# Reshaping a minibinder against DoxX

The surface of the actinomycete DoxX protein that this binder covered was mostly helical and largely greasy. Leucines, valines, alanines and aromatic rings filled it, with arginines and a lysine around the rim. The 73-residue minibinder lay across it as two helices joined by a loop.

Target sequence: MFVKASHLPERIFSGAYILHSGLTKRNVSEEQAAGIHGMAVTAYPFLGDIPPKQFVRLVSTAELVVGAALLTPVIPSKLAGLKLTAFAASLLGLYARLPGMRQPGTIWPTEQGIGLAKDSWLLGIGLSLLMNGMMKRQPKNWKKSGK

Starting binder: DLEEEEEFLELFQQFLQNEKPKVLKFILDFLDNDDGGGGDAAAADAVVHAFLFYLVYYFIYQLPKDYVEARKQ

Computed backbone of the complex, before any changes:
Amino acid sequence: MFVKASHLPERIFSGAYILHSGLTKRNVSEEQAAGIHGMAVTAYPFLGDIPPKQFVRLVSTAELVVGAALLTPVIPSKLAGLKLTAFAASLLGLYARLPGMRQPGTIWPTEQGIGLAKDSWLLGIGLSLLMNGMMKRQPKNWKKSGK
Amino acid sequence: DLEEEEEFLELFQQFLQNEKPKVLKFILDFLDNDDGGGGDAAAADAVVHAFLFYLVYYFIYQLPKDYVEARKQ
Repeated sequence: MFVKASHLPERIFSGAYILHSGLTKRNVSEEQAAGIHGMAVTAYPFLGDIPPKQFVRLVSTAELVVGAALLTPVIPSKLAGLKLTAFAASLLGLYARLPGMRQPGTIWPTEQGIGLAKDSWLLGIGLSLLMNGMMKRQPKNWKKSGK
Repeated sequence: DLEEEEEFLELFQQFLQNEKPKVLKFILDFLDNDDGGGGDAAAADAVVHAFLFYLVYYFIYQLPKDYVEARKQ
């Protein structure tokens, strides 16, 4: 097992949630795809070059890749954390750039923005996994304390 | 110094514009060839990385750009 036991709760819960989200997106209607795509294009205009159904399939694939990585114990937490951090950061881009998501003059969400604002929790989890996977190795016992 | 900030933003923007067609082509080629049946997992991972990191770069670029434009007004 290549994963510390202390990482398992956050990997399992975040991974399961994201994996389910990706699976749900495999079977969306044309109307649902247009809605998802339209929101994304508002925040990231260059995504308009990707057709709506293909875009949702891309998002689904991203969620399956990230969710599966989190749930796969062989994959190191720093790698899974990197993927989750990038995923969460891209969703917070939606939160920051879509109209009506934040209360005027603040960073706090409106009712409409609560879902996207909670992606900050996924960012925290991703950064925790990434930083713990990259953090200093155990102290070198009595070899060199440095000063 | 506003001149150094604008030069940095120009370089960053240049990077994004140069990479945009490559990333879009990579994504569209994957989507055209993907049958949706769990094909090449390595190819999917590569496309997802390109997609997510380009989005993050775009987002990071846009924040400083918006700040600089606001200061000009």

All structures and outcomes here were computed, not measured. Each mutant was compared with the working design, the best so far, and every swap was in the binder.

## K20R/D32N

Binder K20 rested on target F46, while D32 grazed target Q54. The mutant ranked about the same and was not kept. R20 still met F46 and N32 hydrogen-bonded to Q54, but binder D34 lost its backbone hydrogen bond to target R57, perhaps cancelling any gain.

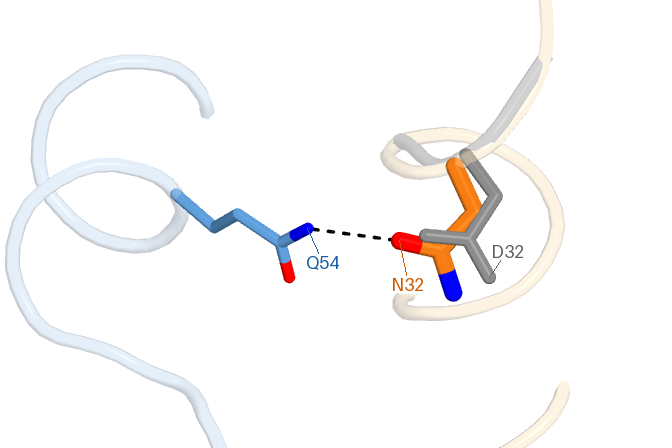
D32N beside target Q54, with the old side chain gray, the new one orange and the target's residues blue. Only one of the repeated predictions is pictured each time, with dashes for its possible hydrogen bonds; only those that persist from model to model count as bonds in the text.

## L28E/Q62D

The binder's L28 touched target I50, and its Q62 lay against target R97. This pair ranked far worse, with no reliable placement on the target. Putting a charge beside the greasy I50 may have been costly.

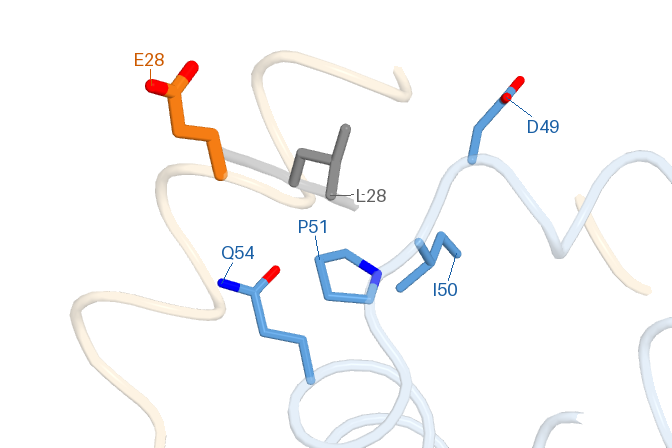
L28E laid onto the working design's pose, near target D49, I50, P51 and Q54.

## L28I/L55F

Two binder leucines changed: L28, next to target I50, and L55, nestled among target Y44, F46, L47 and S90. The result ranked far worse, and its docking was uncertain. Both swaps stayed hydrophobic, which suggests that shape mattered: isoleucine branches near the backbone, and phenylalanine needs more room.

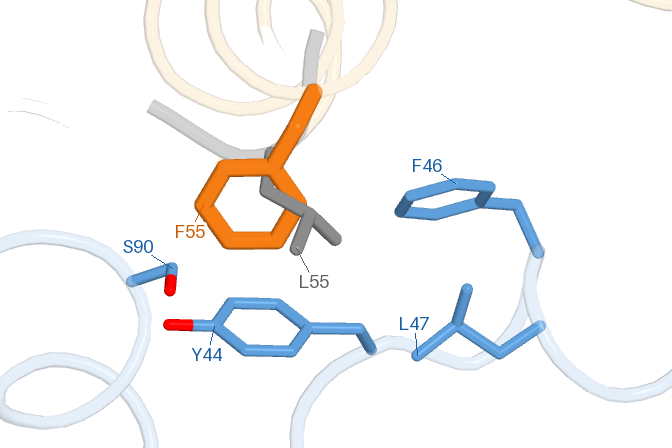
L55F among target Y44, F46, L47 and S90.

## F30L/L31Q/A44Q

Binder F30 contacted target T61, and A44 brushed target T61 and V65. Binder L31 sat against target Q54, R57 and L58, with a backbone hydrogen bond to R57. The mutant ranked far worse and had no dependable pose. Shrinking F30 and making L31 polar probably thinned the first helix's hydrophobic face.

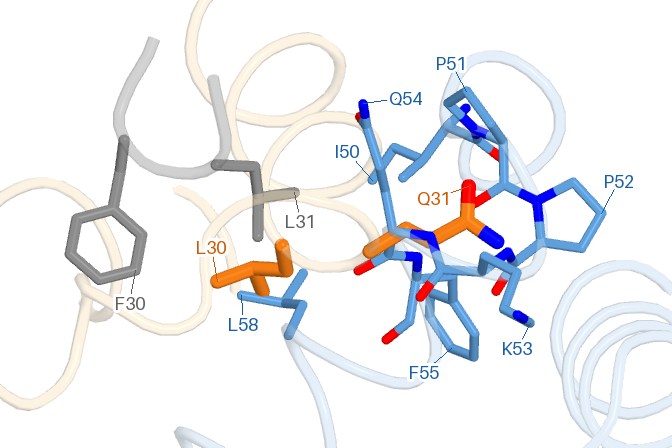
L31Q and F30L overlaid on the working design's pose, near target Q54, F55 and L58.

## L24M/V47A/F53T

Binder L24 leaned on target D49 and I50, V47 skimmed target L58, and F53 covered target L82 and A86. The ranking hardly moved, so the working design stayed. M24 touched target F46 and I50, A47 and T53 made no steady contact, and binder L31 stopped packing against target R57. Apparently the F53 ring could be spared, at least in this combination.

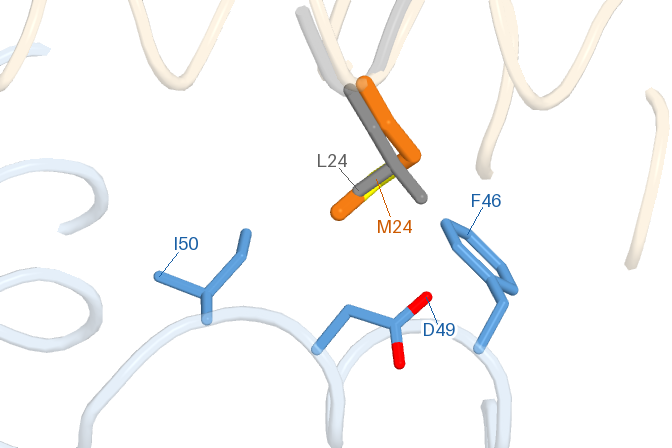
L24M beside target F46, D49 and I50.

## I27P/D34E

Binder I27 met target L58, while D34, in the loop, held target R57 through a salt bridge and a backbone hydrogen bond. These swaps ranked far worse, leaving no trustworthy pose. Proline tends to break helices and is the likelier culprit, though the longer acid may have contributed.

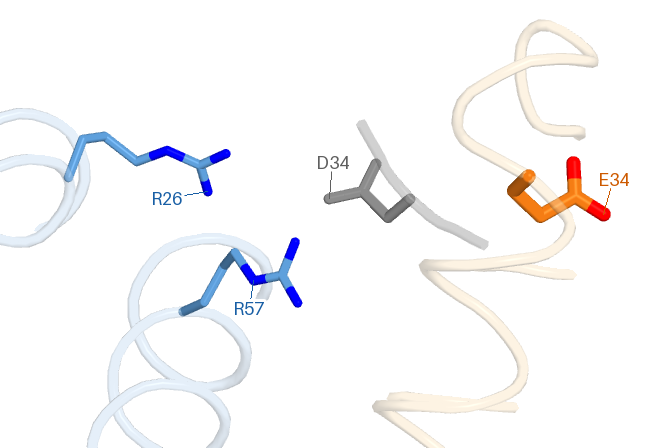
D34E laid onto the working design's pose, with target R26 and R57.

## I27Y/F30R/Y58V

Binder I27 and F30 touched target L58 and T61, respectively, and Y58 spread over target Y44, P45 and F46. The trio ranked far worse and could not be placed with confidence. Valine probably could not cover what a ring had, while the first helix took on both bulk and charge.

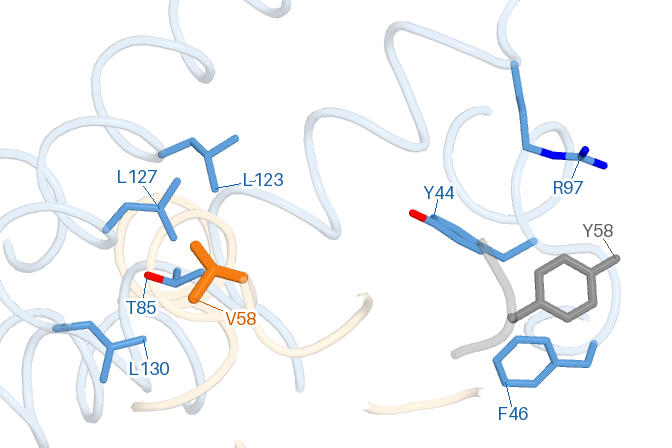
Y58V overlaid on the working design's pose, with target residues including Y44, F46 and R97.

## K20L/L24I

One helical turn apart, binder K20 contacted target F46 and L24 contacted target D49 and I50. Changing both ranked far worse, with no clear binding mode. Contacts don't explain this, since greasy side chains would seem to suit F46 and I50.

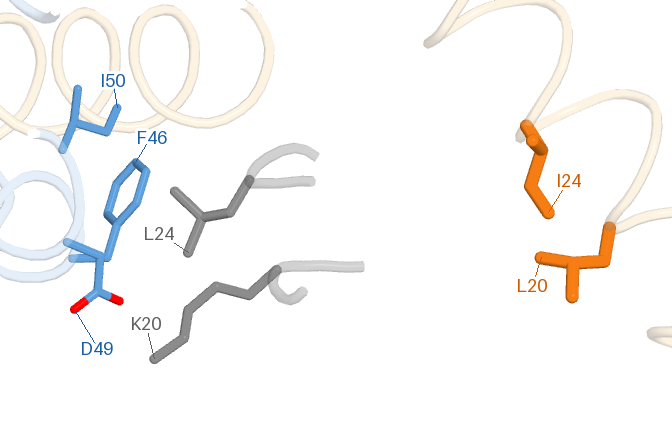
L24I and K20L laid onto the working design's pose, near target F46, D49 and I50.

## F26S/Y58Q/Q62D

Binder F26 had no steady target contact, Y58 covered target Y44, P45 and F46, and Q62 met target R97. The mutant ranked far worse, its position unresolved. Losing the Y58 ring is one plausible cause, though removing F26 might have loosened the binder's own fold.

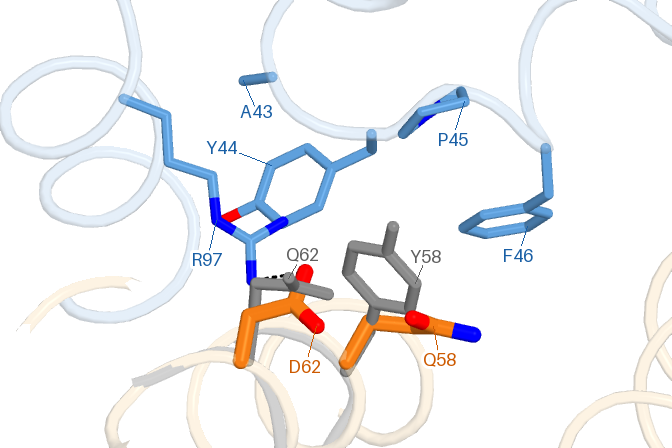
Y58Q and Q62D with target A43, Y44, P45, F46 and R97.

## D34W/D45E/V56M

Binder D34 and D45 formed salt bridges with target R57 and K83, respectively, and V56 sat on target A86. Together the swaps ranked far worse and gave no convincing pose. Removing one acid and lengthening the other may have upset both pairings, or methionine may have crowded A86.

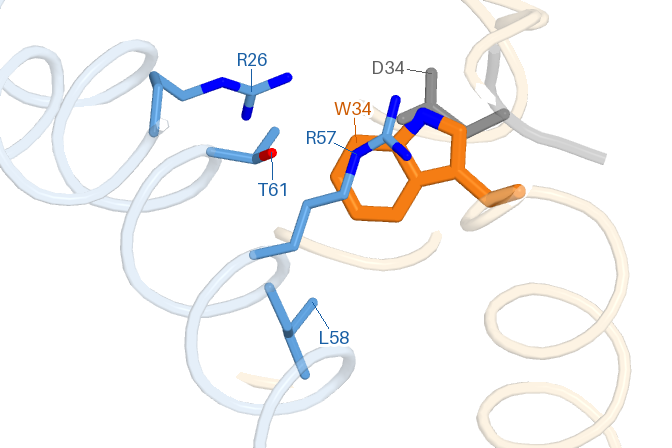
D34W near target R26, R57, L58 and T61.

## L24Y/F30L

Binder L24 lay against target D49 and I50, and F30 against target T61. The ranking was far worse, and the placement doubtful. Tyrosine may have been too bulky where flexible methionine had fitted, but F30L had also appeared in an earlier losing mutant.

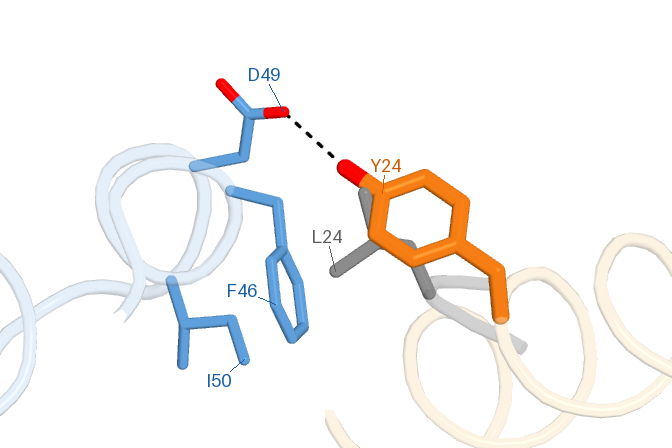
L24Y beside target F46, D49 and I50.

## D45R/D66Y

Binder D45 paired with target K83, and D66 with target R97. Replacing both acids ranked far worse, and no reliable complex emerged. The likely reason is electrostatic: neither new residue could make those salt bridges, and arginine would bring a like charge toward K83.

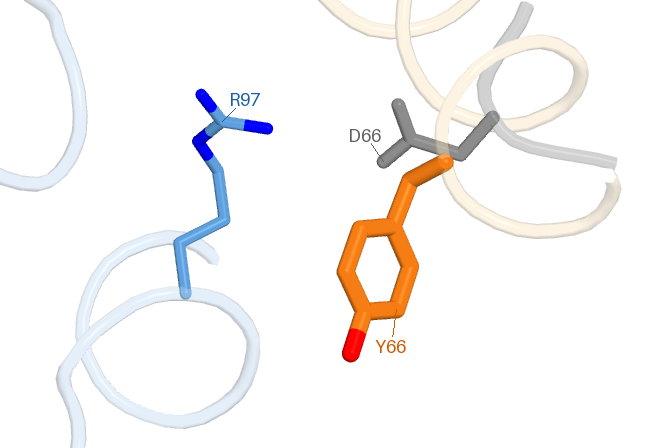
D66Y overlaid on the working design's pose, beside target R97.

## Y54N/L55K/Q62L

Binder Y54 touched target F46, L55 nestled among target Y44, F46, L47 and S90, and Q62 met target R97. This mutant ranked far worse, without a credible pose. Burying a lysine in that mostly hydrophobic cluster was probably expensive, although its effect was not isolated.

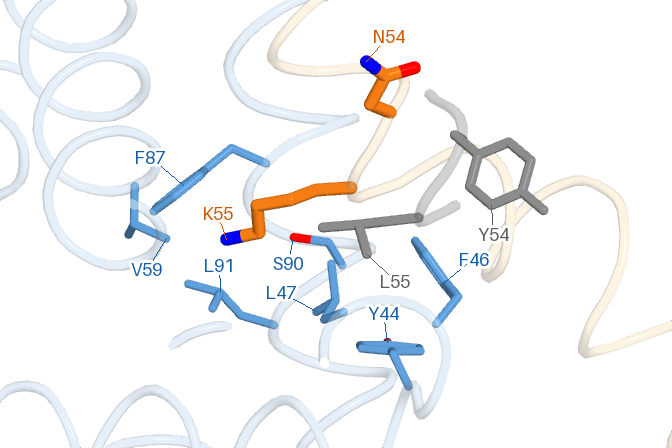
L55K and Y54N with target residues including Y44, F46, L47 and S90.

## K20P/L24R/A44V

Binder K20 rested on target F46, L24 on target D49 and I50, and A44 only lightly on target T61 and V65. The combination ranked far worse, with its docking unsettled. Proline may have distorted the first helix, and arginine may have suited I50 poorly despite the neighbouring acid.

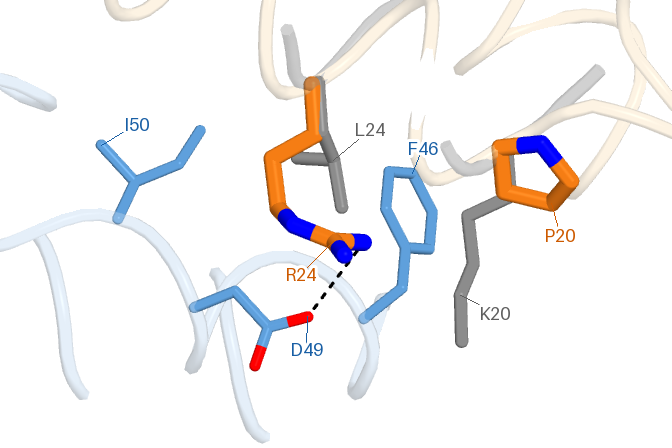
L24R and K20P near target F46, D49 and I50.

## Q17D/L28M

Binder Q17 made no steady contact with the target, while L28 touched target I50. The mutant ranked better and became the working design. D17 likewise had no steady partner and M28 still met I50, so contacts don't explain the gain. Unbranched, nonpolar methionine may have fitted I50 more comfortably than leucine, isoleucine or glutamate, but Q17D could equally have helped.

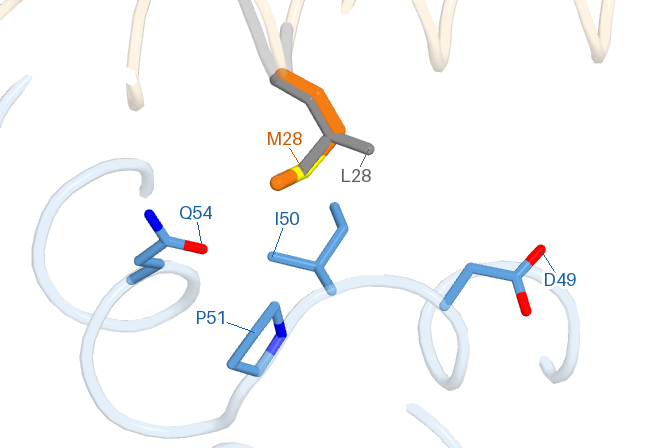
L28M beside target D49, I50, P51 and Q54.

## D1H/D32N/P64F

Binder D1 and P64 had no steady target contacts, and in the new working design D32 hydrogen-bonded to target Q54. These swaps ranked better and were carried forward. N32 kept that bond, H1 and F64 found no steady partners, and binder Y58 lost its contact with target F46.

The interface offers no clear explanation, and D32N had brought no gain alongside K20R. Removing a proline from the second helix may have steadied it, though that swap was never tried alone.

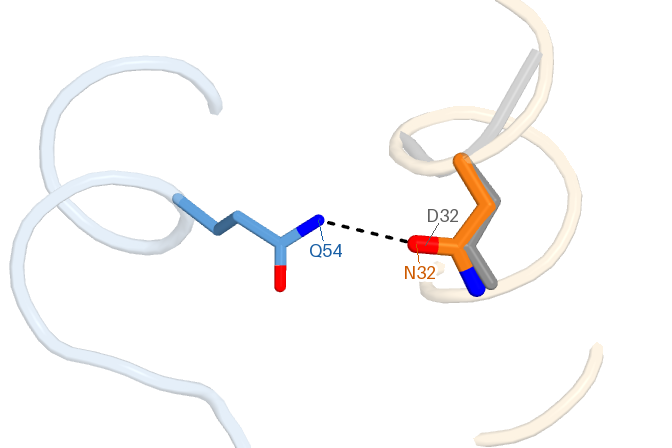
D32N beside target Q54.

## D1H/Q17D/L28M/D32N/P64F

The best design overall carried these five swaps. It ranked far better than the start, and its interface was predicted with confidence.

Final binder: HLEEEEEFLELFQQFLDNEKPKVLKFIMDFLNNDDGGGGDAAAADAVVHAFLFYLVYYFIYQLFKDYVEARKQ

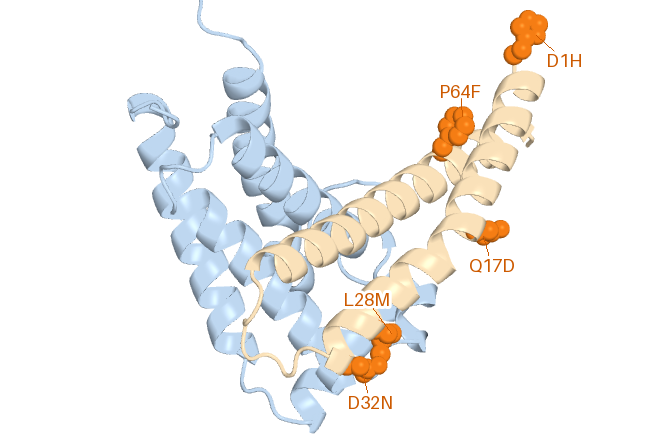
The whole final complex, with the target pale blue, the binder pale orange and side chains that differ from the start as orange spheres.

## What this target wants from a binder

The predictions favored a broad hydrophobic face on two unbroken helices. On the binder's second helix, aliphatic V48, L52 and V56 and aromatic F51 and F59 covered the target helices bearing L58 and A86, though of these only V56 was varied. The target's Y44–L47 patch was best served by leucine at binder position 55, flanked by rings at 54 and 58.

On the first helix, the predictions favored leucine or methionine at 24 and 28, facing target I50, with hydrophobic I27, F30 and L31 retained and lysine or arginine at 20. At the rim, they favored aspartates at binder positions 34, 45 and 66, opposite target R57, K83 and R97, although D34 finally held only its backbone bond. Glutamine at 62 and a hydrogen-bonding side chain at 32, for target Q54, completed the edge.

Because every mutant combined swaps, the cautions are inferences. The predictions disfavored designs that put prolines within helices, added charges to the greasy face, stripped the rim's acids or removed the rings at 30 and 58. Even hydrophobic replacements looked risky when they added a ring or a branch near the backbone.